Biochemist: Which surface does the binder cover? The target is a bacterial CopG domain DNA-binding protein, and the binder a 91-residue minibinder.

Target: MGTLTIRLPDDKHQRLKELAKQRNVSLNKLMEEFSTVALAQFDLESRFRVMAARGSVDAGLSILDKLDRAFTKQSK

Starting binder: SLELVFESKDGKIKLYRDGNNLLVVVGGLKKMERMVRRLMRFLRENRENVESFSVEVEVDEDGEEYLVLVFKLNEKGVKLVIEIVKEVASQ

Here is the predicted structure of the unmutated complex.
Amino acid sequence: MGTLTIRLPDDKHQRLKELAKQRNVSLNKLMEEFSTVALAQFDLESRFRVMAARGSVDAGLSILDKLDRAFTKQSK
Amino acid sequence: SLELVFESKDGKIKLYRDGNNLLVVVGGLKKMERMVRRLMRFLRENRENVESFSVEVEVDEDGEEYLVLVFKLNEKGVKLVIEIVKEVASQ
């Protein structure tokens, strides 16, 4: 479990407290939820860049064919 | 950057777009199977509209498998793939 300390303008700090209250969660839980969303987007963008740089229609068809065979075997 | 442009009602299919590039996330074994078979047909029949294609199977925190699909396409290819994603999502 890690601790982050952040300094915010007083008005933004108060507004985040109000938002947490409206959602019936602690401020700590709210920030954890924001962090989860931000990291999910970061990971998605990173995955996209790697996969886009490596793409091949023929290699991708080969992978799809293997997946199709696997699905057929499971459903039988 | 990638923007979410379609999400199925059950949340199992998400489509992100950045220009002529698409990222598709497909959860659920039945929808994964349908997407795989539909895309095999698309890729075989529409090669001229596809610059590149990548597919990976990932596992989420609950141990459930899902597909990640990345396409680089021309304008016609983007339109066709969006239609396919919506077709699979409706089944």

Structural biologist: Two helical stretches and the loop between them. The binder's sheet covers the target's Leu44, Phe48 and Met51, while its first helix runs along the target's Leu61, Leu64 and Phe71. All structures and effects here come from computed comparisons, not measurements. Each mutant is judged against the incumbent, the best binder so far.

Biochemist: What do Ser1 to Met, Tyr16 to Asp, Val50 to Thr and Lys72 to Gln do to the complex?

Structural biologist: They greatly weaken it, by prediction. The binder's Tyr16 and Leu2 both lose the target's Leu44, which Asp is poorly suited to cover. Exposing that hydrophobic patch may be the cost.

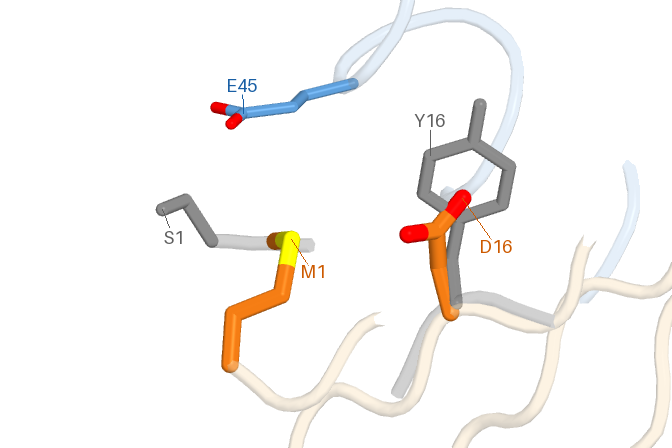
Ser1 to Met and Tyr16 to Asp near target Glu45, old binder overlaid on the new pose, with old side chains gray, new orange and target residues blue. Throughout, dashed lines are the polar contacts of just the one model drawn; the text counts only contacts that most of the models share.

Biochemist: Would Leu2 to Tyr, Val36 to Met, Arg44 to Trp and Val68 to Ile bind less well?

Structural biologist: Yes, far less well in the prediction, which finds no reliable arrangement. All four enlarge interface side chains, so crowding is plausible.

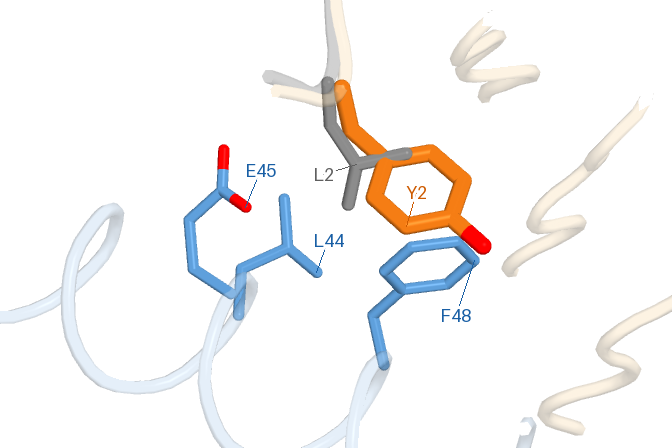
Leu2 to Tyr, overlaid on the earlier pose, with target Leu44, Glu45 and Phe48.

Biochemist: Do Met32 to Trp and Arg37 to Ser give a stronger partner?

Structural biologist: No, a weaker one is predicted. Trp keeps contact with the target's Phe71, but Ser loses Arg's salt bridge to target Asp68 and hydrogen bond to Thr72. Either edit could be responsible.

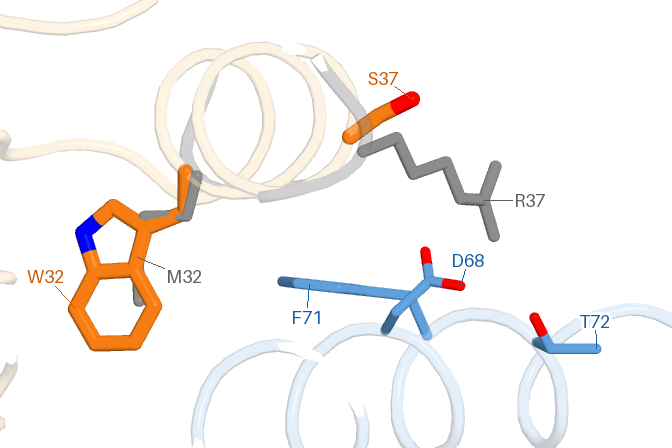
Arg37 to Ser and Met32 to Trp, with target Asp68, Phe71 and Thr72.

Biochemist: What do Asn21 to Gln and Arg37 to Ile do?

Structural biologist: Nothing notable to predicted strength. Gln stays against the target's Phe48, while Ile only grazes its Asp68. That salt bridge therefore seems dispensable, at least in this pairing.

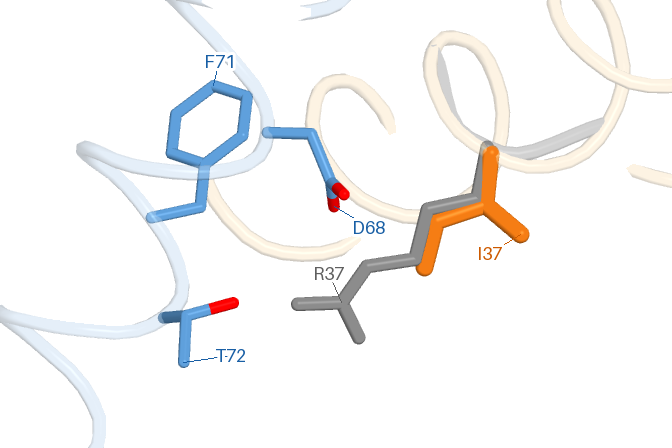
Arg37 to Ile, with target Asp68, Phe71 and Thr72.

Biochemist: Would Asn21 to Asp, Arg44 to Gln, Arg47 to Asn and Glu58 to Arg bind less well?

Structural biologist: Yes, a large drop is predicted, with no dependable placement. The binder's Arg47 and Glu58 normally pair with the target's Asp58 and Arg47, respectively. Removing one partner and reversing the other's charge may contribute.

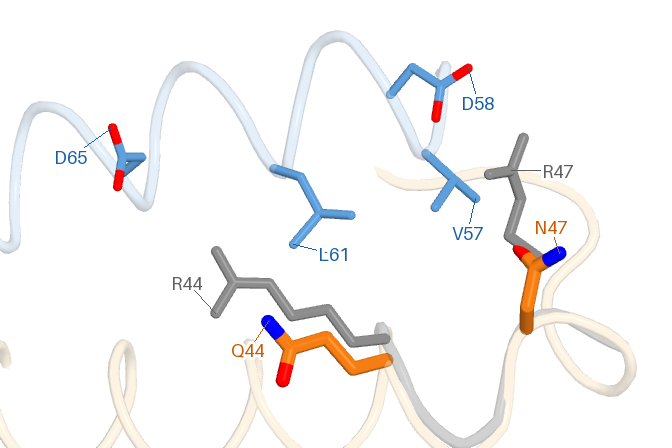
Arg47 to Asn and Arg44 to Gln, overlaid on the earlier pose, with target Val57, Asp58, Leu61 and Asp65.

Biochemist: Do Leu23 to Met and Glu33 to Gln give a stronger partner?

Structural biologist: Yes, a stronger one is predicted, and it becomes the incumbent. On the sheet, the longer, flexible Met keeps the target's Leu44 and Phe48 and also reaches its Arg47. On the helix, Gln adds a hydrogen bond to target Thr72. Either could help.

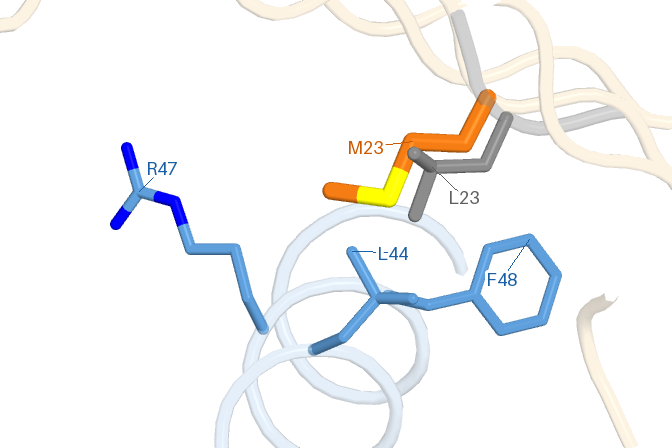
Leu23 to Met, with target Leu44, Arg47 and Phe48.

Biochemist: What do Met23 to Gln, Arg47 to Gln, Val50 to Ala and Glu56 to Lys do?

Structural biologist: They sharply weaken the modelled complex. Polar Gln23 keeps only the target's Phe48, and the bridge to its Asp58 goes. Lys56 puts positive charge beside the target's Arg47, where Glu formed a salt bridge.

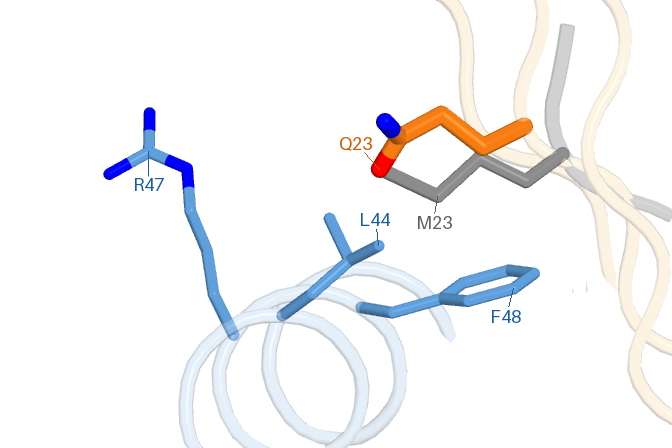
Met23 to Gln, with target Leu44, Arg47 and Phe48.

Biochemist: Would Leu29 to Arg and Lys30 to Arg bind less well?

Structural biologist: No, about as well, as computed. The binder's Arg29 gives up target Ser75 but hydrogen-bonds to Gln74, perhaps an even trade. Position 30 makes no lasting contact either way.

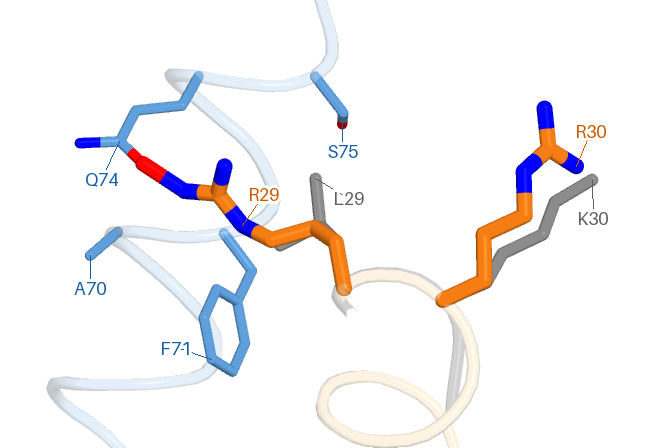
Leu29 to Arg and Lys30 to Arg, with target Ala70, Phe71, Gln74 and Ser75.

Biochemist: Do Ser54 to Ala and Val57 to Glu give a stronger partner?

Structural biologist: No, an equivalent one is expected. These strand positions still meet the target's Met51 and Leu67, respectively, so Ser's hydroxyl seems unnecessary.

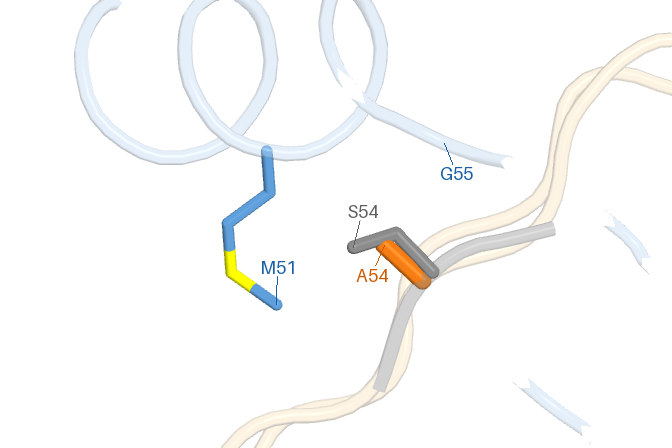
Ser54 to Ala, with target Met51 and Gly55.

Biochemist: What do Met40 to Lys and Ser52 to Thr do?

Structural biologist: They leave predicted strength about level. Lys bridges to the target's Asp65 and Asp68 but loses its Leu61, possibly offsetting the gain. Thr, like Ser, sits against target Gly55.

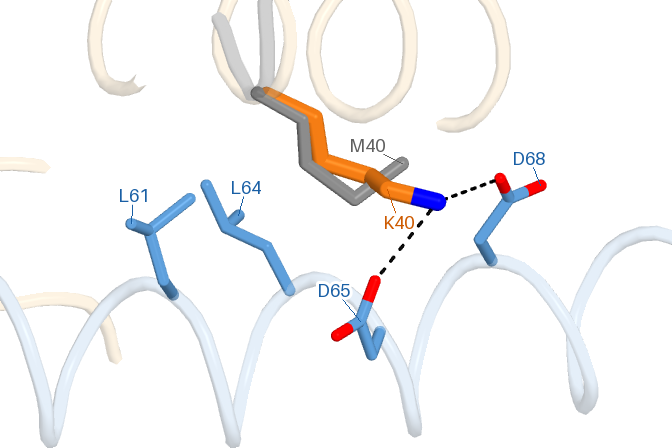
Met40 to Lys, with target Leu61, Leu64, Asp65 and Asp68.

Biochemist: Would Leu2 to Tyr and Leu29 to Ala bind less well?

Structural biologist: Yes, less well by prediction. Tyr retains the backbone hydrogen bonds but loses the target's Leu44. Little Ala loses target Gln74 and Ser75 and scarcely reaches Phe71. Both ends of the interface thin out.

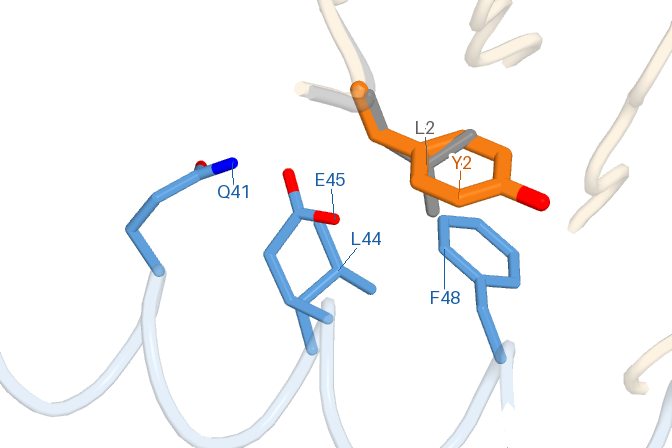
Leu2 to Tyr, with target Gln41, Leu44, Glu45 and Phe48.

Biochemist: Do Leu29 to Arg, Met40 to Lys, Ser52 to Thr and Ser54 to Ala give a stronger partner?

Structural biologist: Yes, by prediction, and this is the new incumbent. Lys40 now lays its hydrocarbon stem against the target's Leu61 and Leu64 while bridging both aspartates, and Thr52 adds target Ala52. Arg29 makes only slight contact, and Ala54 keeps target Met51. Each edit appeared earlier in a neutral mutant, so the combination may be what counts.

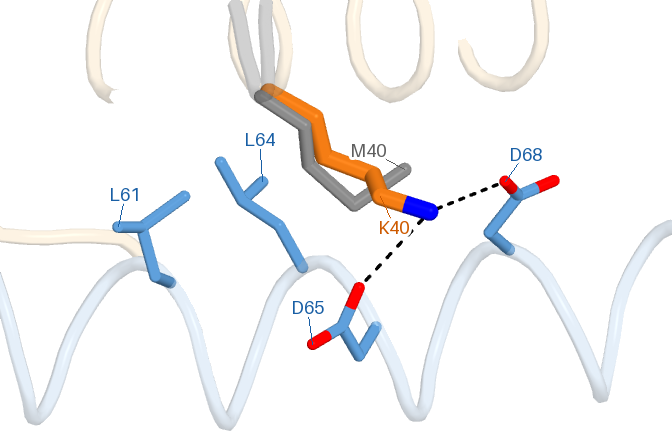
Met40 to Lys, with target Leu61, Leu64, Asp65 and Asp68.

Biochemist: What do Glu61 to Asp and Lys79 to Glu do?

Structural biologist: Nothing notable in the prediction. Neither position, in a loop and the second helix, steadily touches the target.

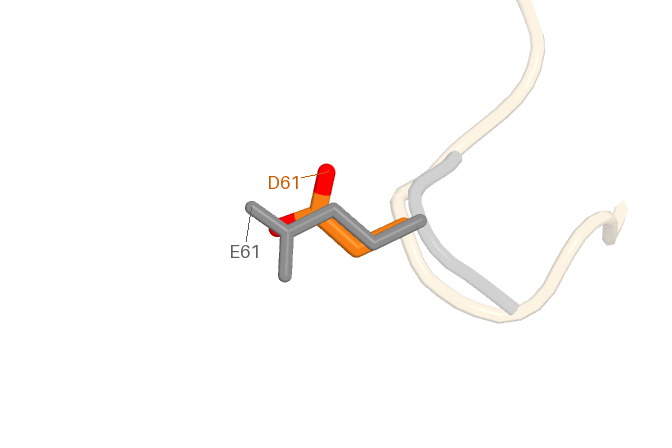
Glu61 to Asp, with no target residue near enough to draw.

Biochemist: Would Leu22 to Met and Arg47 to Tyr bind less well?

Structural biologist: No, about as well, as modelled. Position 22 stays marginal. Tyr loses the bridge to target Asp58 but still covers target Val57, suggesting that bulk can suffice here.

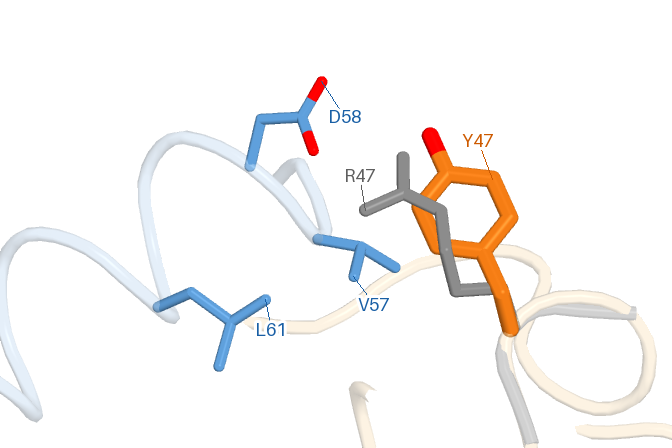
Arg47 to Tyr, with target Val57, Asp58 and Leu61.

Biochemist: Do Asn21 to Ser and Met23 to Leu give a stronger partner?

Structural biologist: No, a weaker one is computed. Ser still touches the target's Phe48, but Leu falls short of its Arg47. That supports Met's reach being useful, without isolating it.

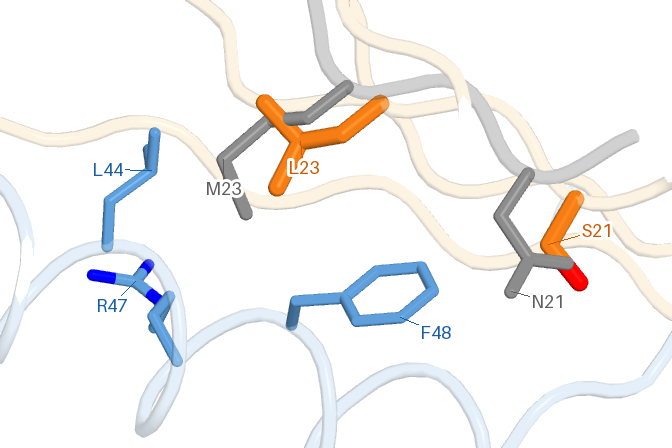
Met23 to Leu and Asn21 to Ser, with target Leu44, Arg47 and Phe48.

Biochemist: What do Ser1 to Tyr, Leu2 to Ala, Arg29 to Glu and Phe53 to Val do?

Structural biologist: They weaken the predicted complex severely. The binder's Ala2 loses target Leu44 and the backbone hydrogen bonds to Gln41 and Glu45. Val53 keeps its backbone bond to target Ser56 but leaves Gly60 and Leu64. Shrinking two hydrophobic anchors probably hurts.

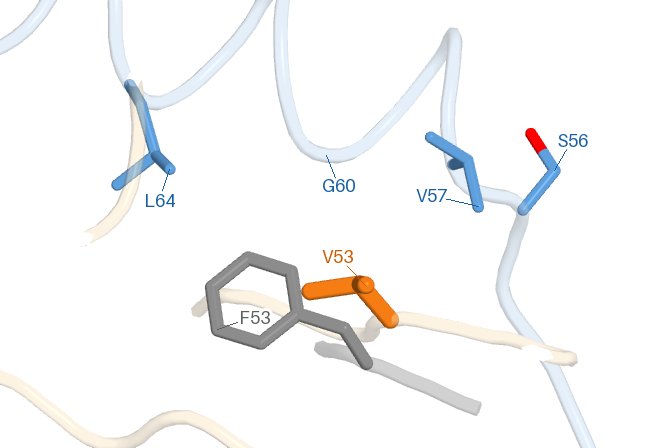
Phe53 to Val, with target Ser56, Val57, Gly60 and Leu64.

Biochemist: Would Ala54 to Ile, Val55 to Leu, Glu56 to Lys and Glu58 to Asn bind less well?

Structural biologist: Yes, far less well by prediction, and the binder shifts position. This strand loses the target's Met51 and both salt bridges to its Arg47, while Lys lands near target Arg49. Added bulk and lost acids could both contribute.

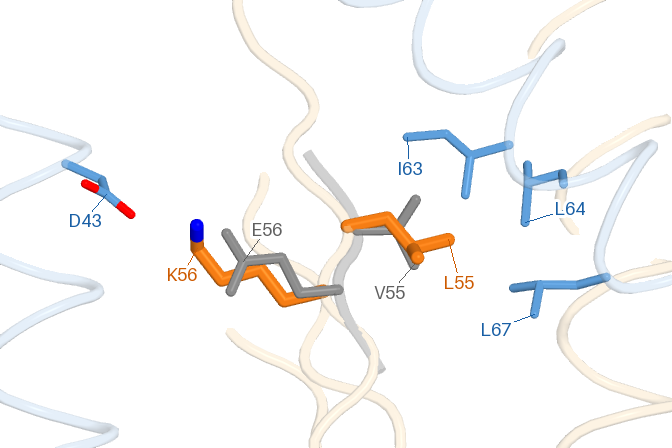
Val55 to Leu and Glu56 to Lys, old binder overlaid on the new pose, with target Asp43, Ile63, Leu64 and Leu67.

Biochemist: Do Leu22 to Glu and Met23 to Leu give a stronger partner?

Structural biologist: No, the prediction is a weaker one. Glu only brushes the target, and Leu23 loses steady contact. The binder's Leu2 and Tyr16 also leave target Leu44, suggesting the sheet sits less snugly.

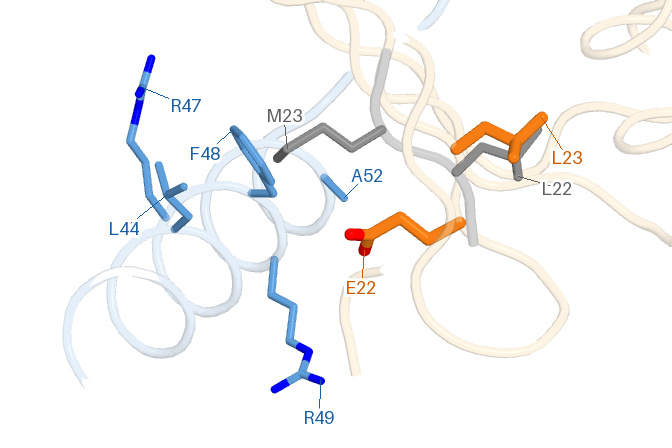
Met23 to Leu and Leu22 to Glu, with target Leu44, Arg47, Phe48, Arg49 and Ala52.

Biochemist: Which design comes out best?

Structural biologist: The one carrying Leu23 to Met, Leu29 to Arg, Glu33 to Gln, Met40 to Lys, Ser52 to Thr and Ser54 to Ala. It is predicted to outperform the start, with a confidently modelled interface.

Final binder: SLELVFESKDGKIKLYRDGNNLMVVVGGRKKMQRMVRRLKRFLRENRENVETFAVEVEVDEDGEEYLVLVFKLNEKGVKLVIEIVKEVASQ

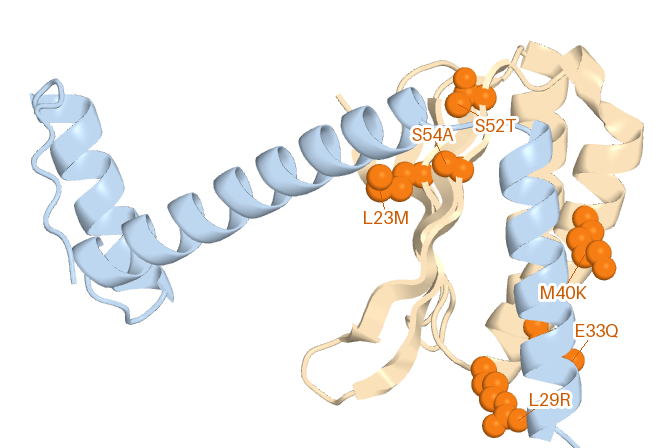
The final complex, target pale blue and binder pale orange, with side chains changed from the start as orange spheres.

Biochemist: So what does this target want?

Structural biologist: The predictions favor hydrophobic cover for its Leu44 and Phe48, from the binder's Leu2, Tyr16 and Met23, and for its Leu64, from the binder's Phe53 and Val36. They favor acids at binder positions 56 and 58 facing target Arg47. Lys40 suits the mixed patch of target leucines and aspartates, though it gains only in combination. The salt bridges from binder positions 37 and 47 appear replaceable. Since every mutant combines edits, the cautions are inferences: avoid shrinking the hydrophobic anchors or making them polar, enlarging several interface side chains at once, and placing positive charge opposite the target's Arg47.